# Computed interface variants of a minibinder against a PIN domain-containing protein

The target was a PIN domain-containing protein from Coriobacteriia.

Target sequence: MNRKLLLDTNILLDAAMEERPEWASASLLMDEFLYEGVTGYVSALSLKDIYYILTKYADEVAARQYILALMDLFEVIPVDGALCRIAALSNEPDFEDGVVRACAEGVPVSFIISRDASAFANSPIRRLSAREYLDLFCDVEEVELPE

Starting binder sequence: GEEKKEIKKELRKFVRKSFKNKSAREILISILKKLIEMLDPENEYKEEVEDLLEKVEDPDPTKKEIFRYIIKLYMLQFRILRQQ

Structure prediction before any mutation:
């Protein structure tokens, strides 16, 4: 009944930045976590990346406010040394993908939400984009996205 | 209760249709106006929603301002829906 989704850093940035092509899909997905039936997860390491990227995009105060809002909406998964070792040893395209995978498998989540089609092929956890998730699990006739 | 579930259902449907052919500013205004329509006059968050709408209606917001408004709306929606 309750689907568990882990959102990677880029989805969280997409939802905050109107100029990103996936902004509408990410924003609609973010809205789903206000309601029953889905639980969202984010890695603690993603919060660090969000801080640095959004500090440059806007400012430090705004970045911290987004982090606090994300902590209200999502379960934050701690990233310790054991998880970092798993990530470093993974055959994912980069270290962050390894962290996302280790977090996702540790819960475990139902899906990893990420734009990166080349990642997570060796994980038992299926990857979906935000758009793909909406198409599969939300009323397609009621959800309208820009082209 | 059941009234609270109907408010959540109505807002969810509204938001799902708010993103086509609109800028972020237009979407924010649309959702904030819907919230004002739905909230009892005595709701403790109604003033904050109205204040945010006033700010969003200022023309030509910067990217930084839009980002701040998006975050504030998420916080208000969460708090309002949790109270419901």
């Amino acid at each position: 009944m309750n689907r568990k989704l882990l959102l990677d850093t880029n989805i969280l940035l997409d939802a905050a930045m109107e100029e990103r092509p996936e902004w509408a899909s990410a924003s609609l997905l973010m809205d789903e976590f206000l309601y029953e039936g889905v639980t969202g997860y984010v890695s603690a390491l993603s919060l660090k990346d969000i801080y640095y990227i959004l500090t440059k995009y806007a400012d430090e105060v705004a970045a911290r406010q987004y982090i606090l809002a994300l902590m209200d909406l999502f379960e934050v998964i701690p990233v310790d040394g054991a998880l970092c070792r798993i990530a470093a040893l993974s055959n994912e395209p980069d270290f962050e993908d390894g962290v996302v995978r280790a977090c996702a498998e540790g819960v475990p989540v139902s899906f990893i939400i990420s734009r990166d089609a080349s990642a997570f092929a060796n994980s038992p956890i299926r990857r979906l984009s935000a758009r793909e998730y909406l198409d599969l699990f939300c009323d397609v006739e009621e959800v309208e996205l820009p082209e | 209760g059941e009234e609270k579930k109907e408010i959540k259902k109505e807002l969810r449907k509204f938001v799902r249709k708010s993103f086509k052919n609109k800028s972020a500013r237009e979407i924010l205004i649309s959702i904030l106006k819907k919230l004002i329509e739905m909230l009892d006059p005595e709701n403790e968050y109604k003033e904050e929603v109205e204040d945010l709408l006033e700010k969003v209606e200022d023309p030509d917001p910067t990217k930084k301002e839009i980002f701040r408004y998006i975050i504030k709306l998420y916080m208000l929606q969460f708090r309002i829906l949790r109270q419901q």

Structures and outcomes alike were computed, not measured, so every statement about binding below is a prediction.

## Helix 2 and the loop before it

The first variant changed methionine 38 to leucine in the binder's helix 2. Met38 had no steady contact with the target. The swap was expected to raise affinity for the target, and it was carried forward into the parent. Leu38 did not touch the target either. Elsewhere, the binder's Arg82 gained a side-chain hydrogen bond to the backbone of the target's Phe33 and packed on Leu34, while the binder's Phe78 lost its packing on Leu34. The contacts at position 38 do not explain the gain, which may be indirect.

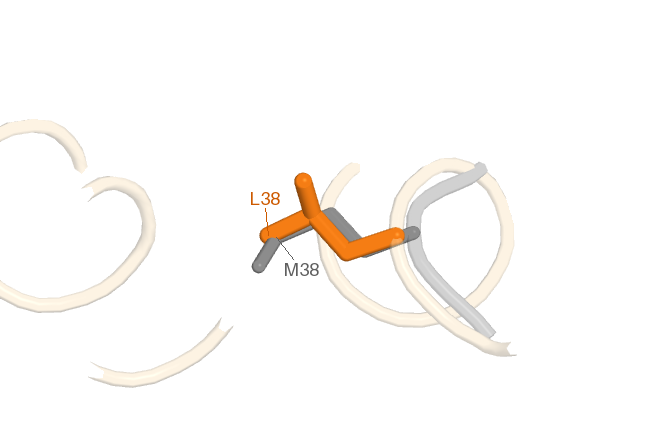
Methionine 38 to leucine, with the old side chain in gray and the new one in orange; no target residue is close enough to be drawn in blue. Here and below, any dashes link polar atoms that lie close in one sampled model; a bond that most other predictions lack is treated as absent in the text.

The next variant changed phenylalanine 19 to tyrosine in the loop between helices 1 and 2. In the parent, Phe19 packed against the target's Trp23, Ala24, Ser27 and Leu28. The swap seemed to hurt predicted binding, and the parent was kept. Tyr19 left that patch and only grazed the target's Val143 and Glu144, and the binder's Lys20 lost its contact with Glu144. Tyrosine's added hydroxyl is polar, which probably suits this mostly greasy patch less well.

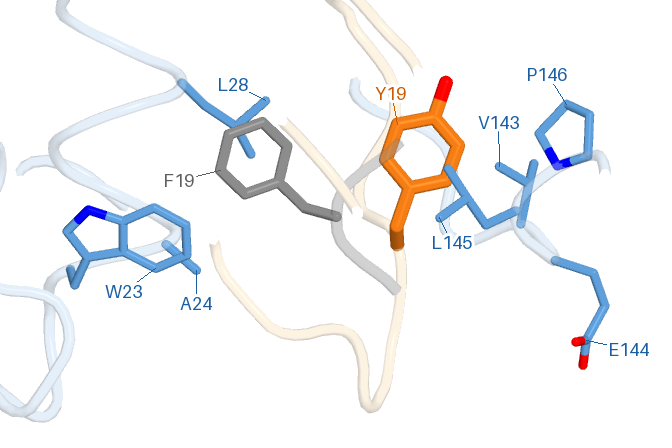
Phenylalanine 19 to tyrosine, drawn with the target's Trp23, Ala24, Leu28, Val143, Glu144, Leu145 and Pro146.

Alanine 24 to methionine followed, near the start of helix 2. Ala24 packed on the target's Glu18 and Trp23, and its backbone hydrogen-bonded to Glu18. With this swap introduced into the parent, predicted binding declined sharply, so alanine stayed. Met24 kept every one of those contacts, so the contact pattern does not account for the drop. The much larger side chain may have been crowded there.

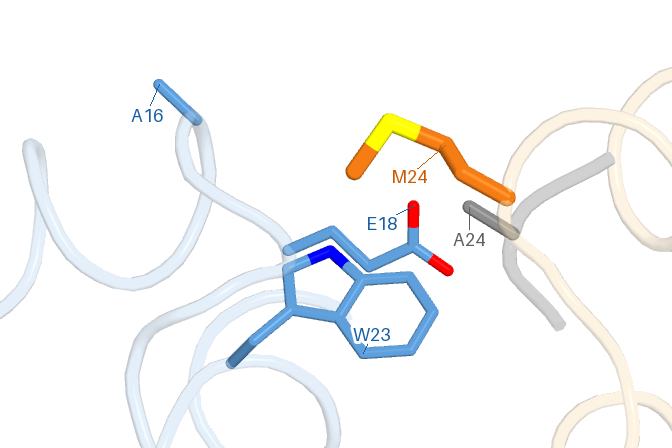
Alanine 24 to methionine, drawn with the target's Ala16, Glu18 and Trp23.

## Helix 1 and helix 4 along the target

One variant made two swaps: lysine 13 to tyrosine in helix 1 and arginine 82 to aspartate near the end of helix 4. Lys13 had no steady target contact. The side chain of Arg82 hydrogen-bonded to the backbone of the target's Phe33 and packed on Leu34. Predicted binding after the double swap deteriorated badly, and neither swap was kept. The variant had no dependable predicted pose, so its new contacts cannot be read. Aspartate is shorter and oppositely charged, and probably could not replace arginine's contacts, but the pair does not show which swap did the harm.

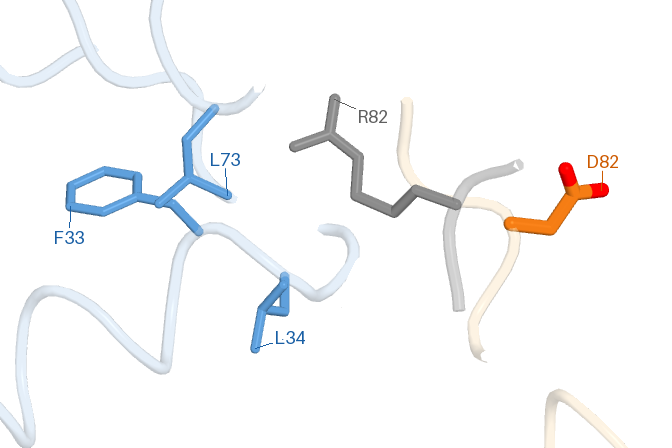
Arginine 82 to aspartate, laid onto the earlier design's pose, with the target's Phe33, Leu34 and Leu73.

Phenylalanine 67 to leucine altered the middle of the helix 4 face. Phe67 packed on the target's Ala16, Leu54, Tyr57, Ala58, Ala62 and Tyr66. The swap was expected to raise affinity for the target, and Leu67 joined the parent. It kept only Ala16, Leu54 and Tyr57. Nearby, the binder's Arg16 gained packing on Val140 and its Tyr74 on Leu73, while Lys20 lost Glu144. Since direct contacts fell, the likelier benefit is that a smaller greasy side chain fits more comfortably here.

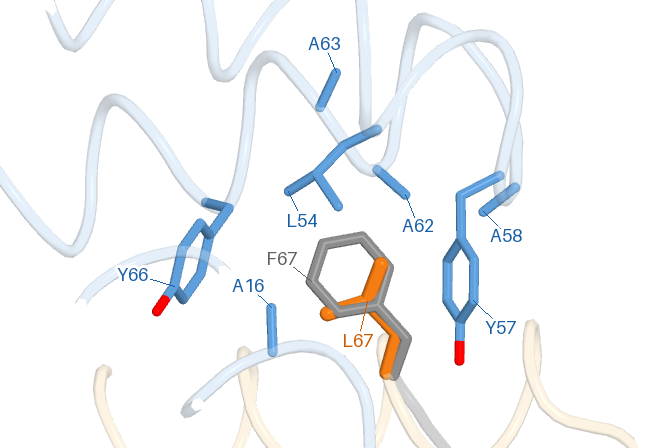
Phenylalanine 67 to leucine, drawn with the target's Ala16, Leu54, Tyr57, Ala58, Ala62, Ala63 and Tyr66.

Another double variant changed lysine 17 to glutamate, late in helix 1, and phenylalanine 78 to alanine in helix 4. Lys17 lightly touched the target's Glu141, and Phe78 packed on Asp72. Together the swaps seemed to hurt predicted binding severely, and the parent was unchanged. Glu17 had no steady target contact and Ala78 only brushed Leu34. The binder's Arg12 lost its backbone hydrogen bond to Tyr35, and Leu67 lost Leu54. Negative charge near an acidic stretch and the loss of an aromatic ring are both plausible causes, which this variant could not separate.

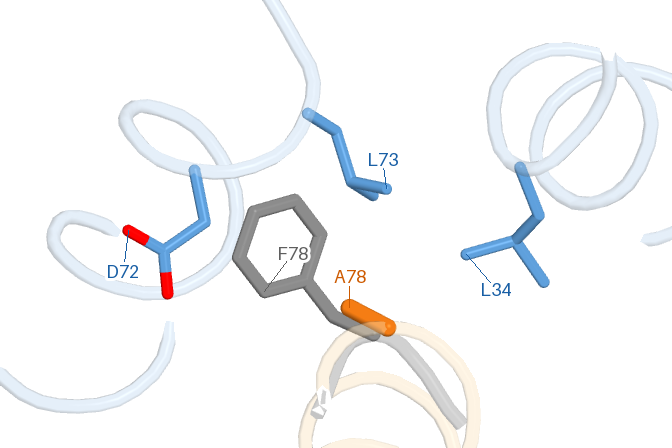
Phenylalanine 78 to alanine, drawn with the target's Leu34, Asp72 and Leu73.

The following variant paired phenylalanine 19 to tryptophan with tyrosine 74 to leucine. Phe19 still sat on the target's Trp23, Ala24, Ser27 and Leu28, and Tyr74, in helix 4, packed on Met30, Tyr66 and Leu73. With both introduced into the parent, predicted binding declined, and both were dropped. Trp19 moved to the target's Pro146, and Leu74 kept only Leu73, although the binder's Leu67 gained Ala62. Tryptophan may be too large for the patch that held Phe19, but the share owed to each swap is unknown.

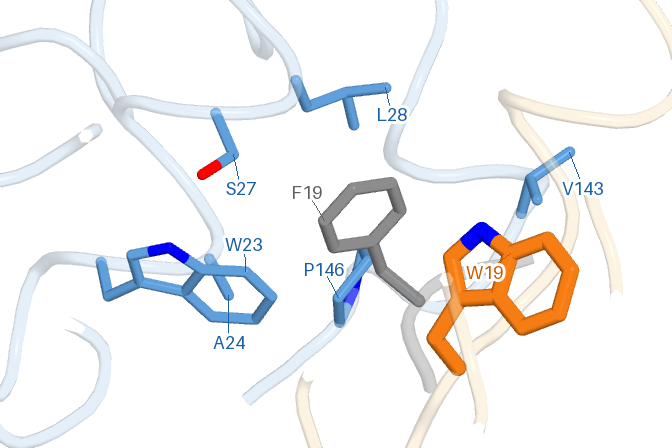
Phenylalanine 19 to tryptophan, drawn with the target's Trp23, Ala24, Ser27, Leu28, Val143 and Pro146.

## The end of helix 1 and its loop

Lysine 17 to glutamine returned to the residue that lightly touched the target's Glu141. Predicted binding after this swap remained comparable, and lysine was retained. Gln17 lightly touched Glu142 instead. The binder's Lys20 gained contact with Glu144, while Arg16 lost Val140. Glutamine is polar and uncharged, so it probably sits beside these acidic residues without repulsion.

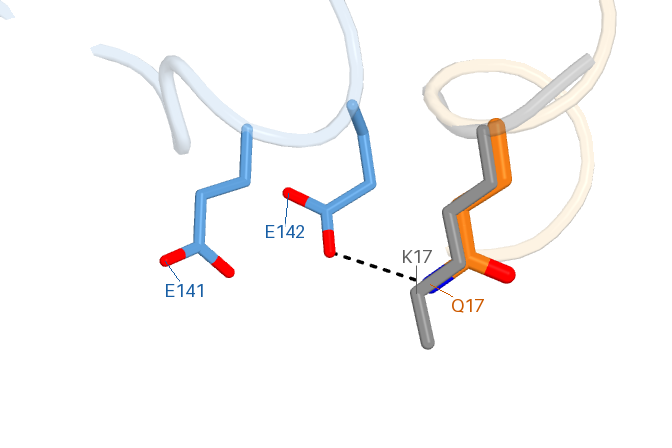
Lysine 17 to glutamine, drawn with the target's Glu141 and Glu142.

Arginine 16 to tyrosine came next, also in helix 1. Arg16 formed a salt bridge with the target's Glu32 and packed on Cys138 and Val140. The swap was expected to leave affinity for the target intact, and the parent kept its arginine. Tyr16 hydrogen-bonded to Glu32 and packed on Leu28, Leu134, Val140, Val143 and Leu145, while the binder's Val15 lost Asp31. The wider greasy contact probably offset the lost salt bridge.

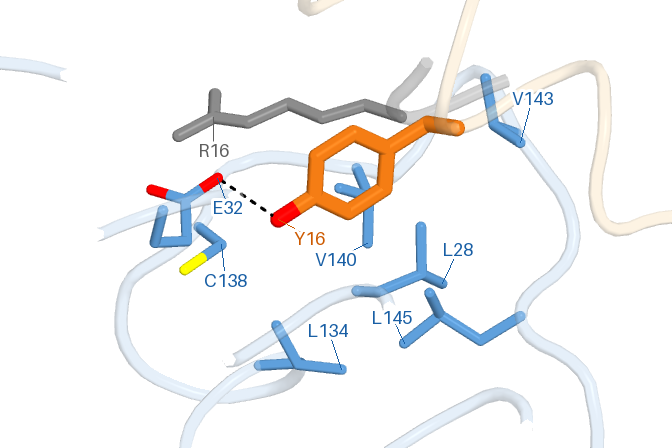
Arginine 16 to tyrosine, drawn with the target's Leu28, Glu32, Leu134, Cys138, Val140, Val143 and Leu145.

Phenylalanine 19 to lysine put a charged chain where the ring had packed on the target's Trp23, Ala24, Ser27 and Leu28. The swap seemed to hurt predicted binding greatly, and phenylalanine stayed. Lys19 hydrogen-bonded to both the side chain and the backbone of Ser27, packed on Leu28 and formed a salt bridge with Asp31, while the binder's Gln77 lost its own hydrogen bond to Asp31. These polar contacts apparently did not repay the loss of the aromatic ring's greasy packing.

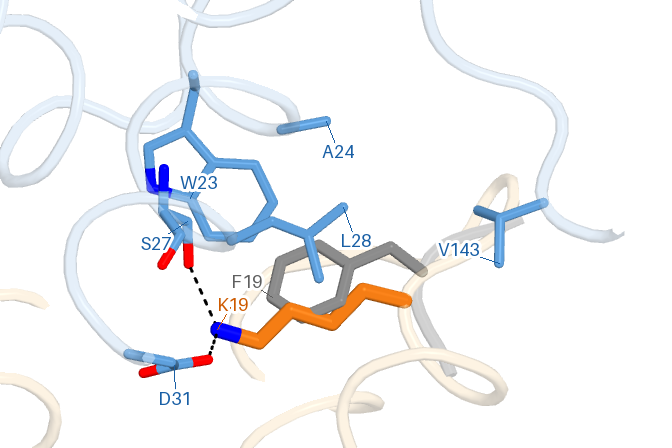
Phenylalanine 19 to lysine, drawn with the target's Trp23, Ala24, Ser27, Leu28, Asp31 and Val143.

## The helix 4 face and its helix 1 neighbor

Isoleucine 71 to leucine was a subtle change in helix 4. Ile71 packed on the target's Ala62, Gln65 and Tyr66. With leucine introduced into the parent, predicted binding declined steeply, and isoleucine was kept. Leu71 held Gln65 and Tyr66 but lost Ala62. The binder's Leu67 also lost Leu54, and Tyr74 lost Leu73. The two side chains are equally greasy and differ only in shape, so shape may matter here, though the contacts hardly explain so large a drop.

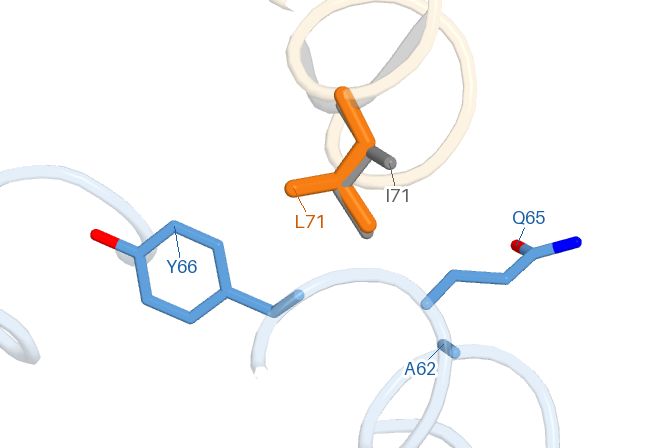
Isoleucine 71 to leucine, drawn with the target's Ala62, Gln65 and Tyr66.

Leucine 81 to glutamate changed a residue near the end of helix 4 that packed on the target's Leu34 and Tyr35. Predicted binding after this swap deteriorated badly, and the parent stood. No trustworthy pose emerged, so any new contacts are unknown. A negative charge is probably a poor substitute for a greasy side chain against Leu34 and Tyr35.

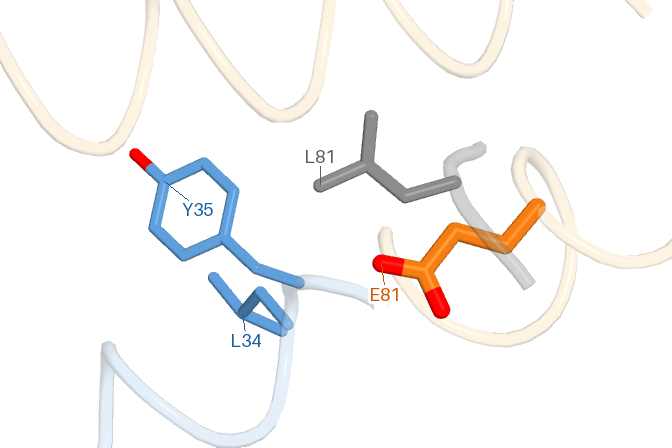
Leucine 81 to glutamate, drawn with the target's Leu34 and Tyr35.

Leucine 11 to methionine tested helix 1, where Leu11 made only slight contact with the target's Tyr35. The swap was expected to leave affinity for the target intact, and it was not carried forward. Met11 touched Tyr35 just as lightly. The side chain of the binder's Arg82 gained a hydrogen bond to the backbone of Leu73, while Tyr74 lost Leu73 and Gln77 lost its hydrogen bond to Asp31. Both residues are greasy and similar in size, which probably explains the small effect.

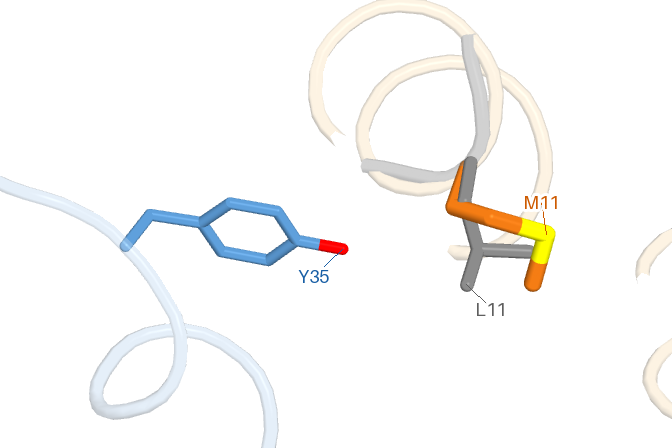
Leucine 11 to methionine, drawn with the target's Tyr35.

Methionine 75 to arginine changed a helix 4 residue that only grazed the target's Gln65. The swap seemed to do nothing to predicted binding, and methionine remained. Arg75 lightly touched Ala69. The binder's Lys8 lost a salt bridge with Glu36, and Gln77 again lost its hydrogen bond to Asp31. With so little contact before or after, the position probably tolerates either side chain.

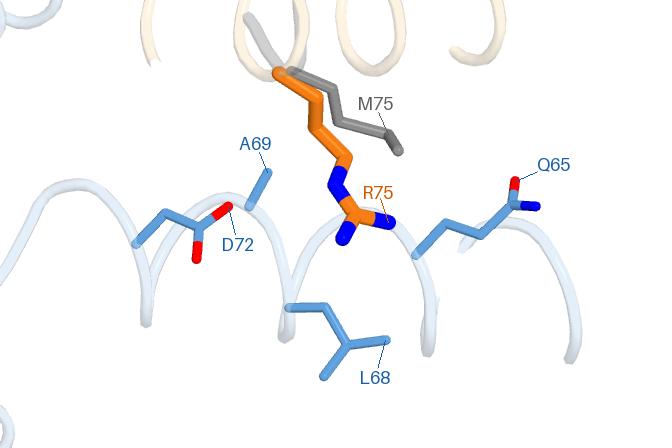
Methionine 75 to arginine, drawn with the target's Gln65, Leu68, Ala69 and Asp72.

Leucine 81 to phenylalanine kept position 81 greasy but made it bulkier; the parent's Leu81 packed on Leu34 and Tyr35. With this swap introduced into the parent, predicted binding declined sharply, and leucine stayed. Phe81 had no steady target contact, and the binder's Gln77 lost its hydrogen bond to Asp31. The larger, rigid ring probably did not fit where leucine had.

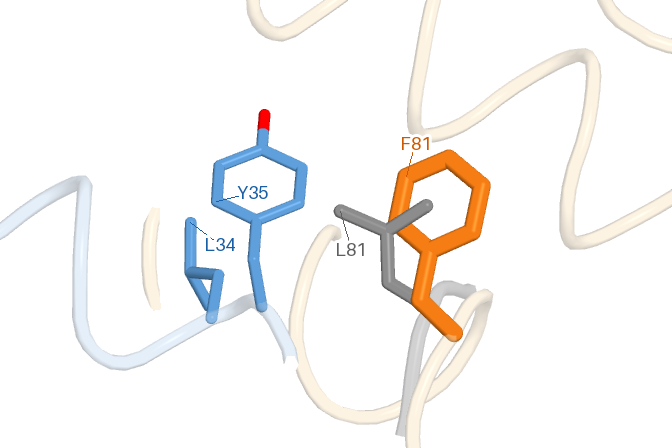
Leucine 81 to phenylalanine, drawn with the target's Leu34 and Tyr35.

## Charged positions on helices 1 and 4

Lysine 17 to glutamate was then tried alone, against a parent whose Lys17 lightly touched the target's Glu141. Predicted binding after this swap deteriorated badly, and lysine was kept. The pose was too uncertain to read contacts from. Repulsion between glutamate and the nearby acidic residues is a likely reason, consistent with neutral glutamine being tolerated. The swap alone was enough for a large predicted loss, so the effect of the earlier phenylalanine 78 to alanine remains unresolved.

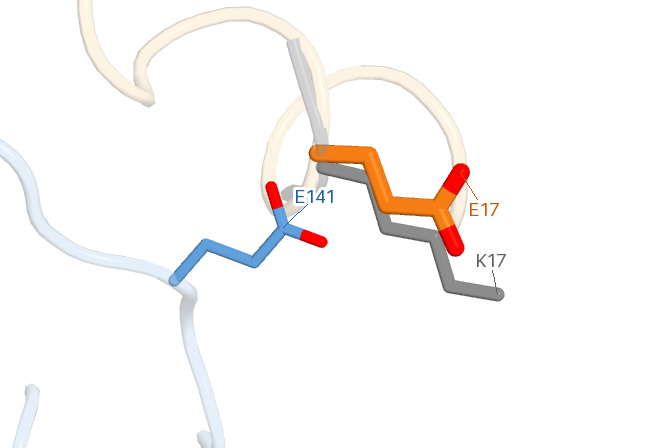
Lysine 17 to glutamate, laid onto the earlier design's pose, with the target's Glu141.

A further double variant changed arginine 68 to tyrosine and glutamine 77 to lysine, both in helix 4. Arg68 formed a salt bridge with the target's Asp59; Gln77 hydrogen-bonded to Asp31 and packed on Leu34. Together the swaps were expected to raise affinity for the target, and both entered the parent. Tyr68 packed on Asp59, Val61 and Ala62, and its side chain hydrogen-bonded to Asp59 and to the backbone of Ala62. Lys77 formed a salt bridge with Asp31 and still packed on Leu34. The binder's Ile66 gained Glu18, Leu67 gained Ala62, and the side chain of Tyr74 gained a hydrogen bond to the backbone of Met30, while Ala24 lost its backbone hydrogen bond to Glu18. Broader packing by tyrosine and lysine's positive charge may both have helped, but their shares are unknown.

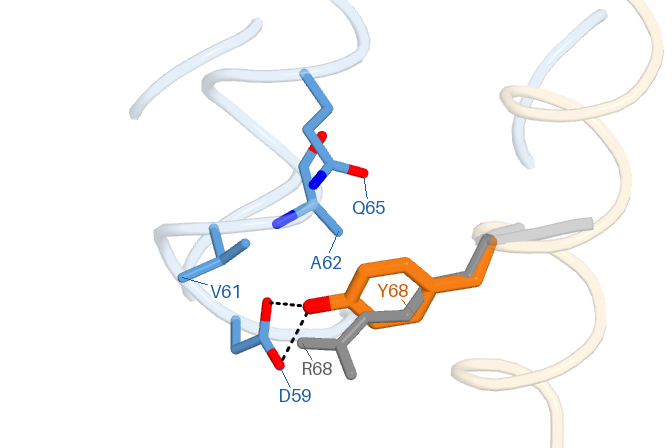
Arginine 68 to tyrosine, drawn with the target's Asp59, Val61, Ala62 and Gln65.

## The best design

This last parent was the best design overall, with predicted binding far better than the starting binder's. It carried four swaps: leucine at 38, leucine at 67, tyrosine at 68 and lysine at 77.

Best binder sequence: GEEKKEIKKELRKFVRKSFKNKSAREILISILKKLIELLDPENEYKEEVEDLLEKVEDPDPTKKEILYYIIKLYMLKFRILRQQ

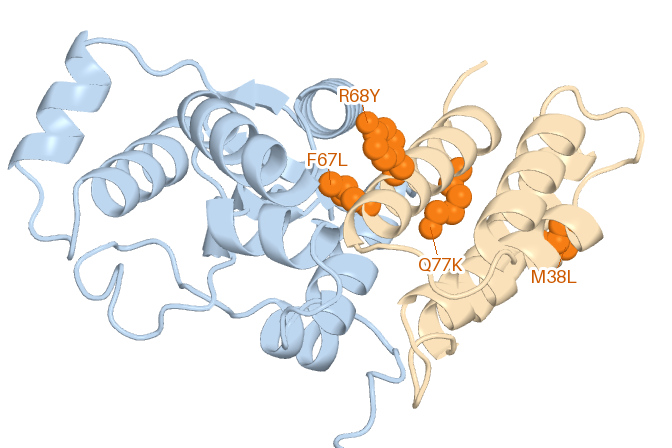
The whole final complex, with the target in pale blue, the binder in pale orange and the side chains that differ from the start as orange spheres.

## What this target wants from a binder

The predictions favor a greasy core flanked by positive charge. At position 19, phenylalanine is the side chain to keep against the target's Trp23, Ala24, Ser27 and Leu28: tyrosine and lysine each did worse, as did tryptophan, though only in a pair. Position 24 favors small alanine over methionine beside Glu18 and Trp23.

Along helix 4, the predictions favor leucine over phenylalanine at 67, isoleucine over leucine at 71, and leucine at 81, where both a charge and a bulkier ring failed. Tyrosine at 68, near Asp59 and Ala62, and lysine at 77, near Asp31, are favored as a pair only.

Near the target's acidic residues 141, 142 and 144, position 17 can be lysine or glutamine, but glutamate should be avoided. Position 16 accepts arginine or tyrosine, both of which engage Glu32. Positions 11 and 75 appear tolerant of the swaps tried. Leucine at 38 is favored without a clear contact-based reason, and the separate roles of positions 13, 74, 78 and 82 remain open.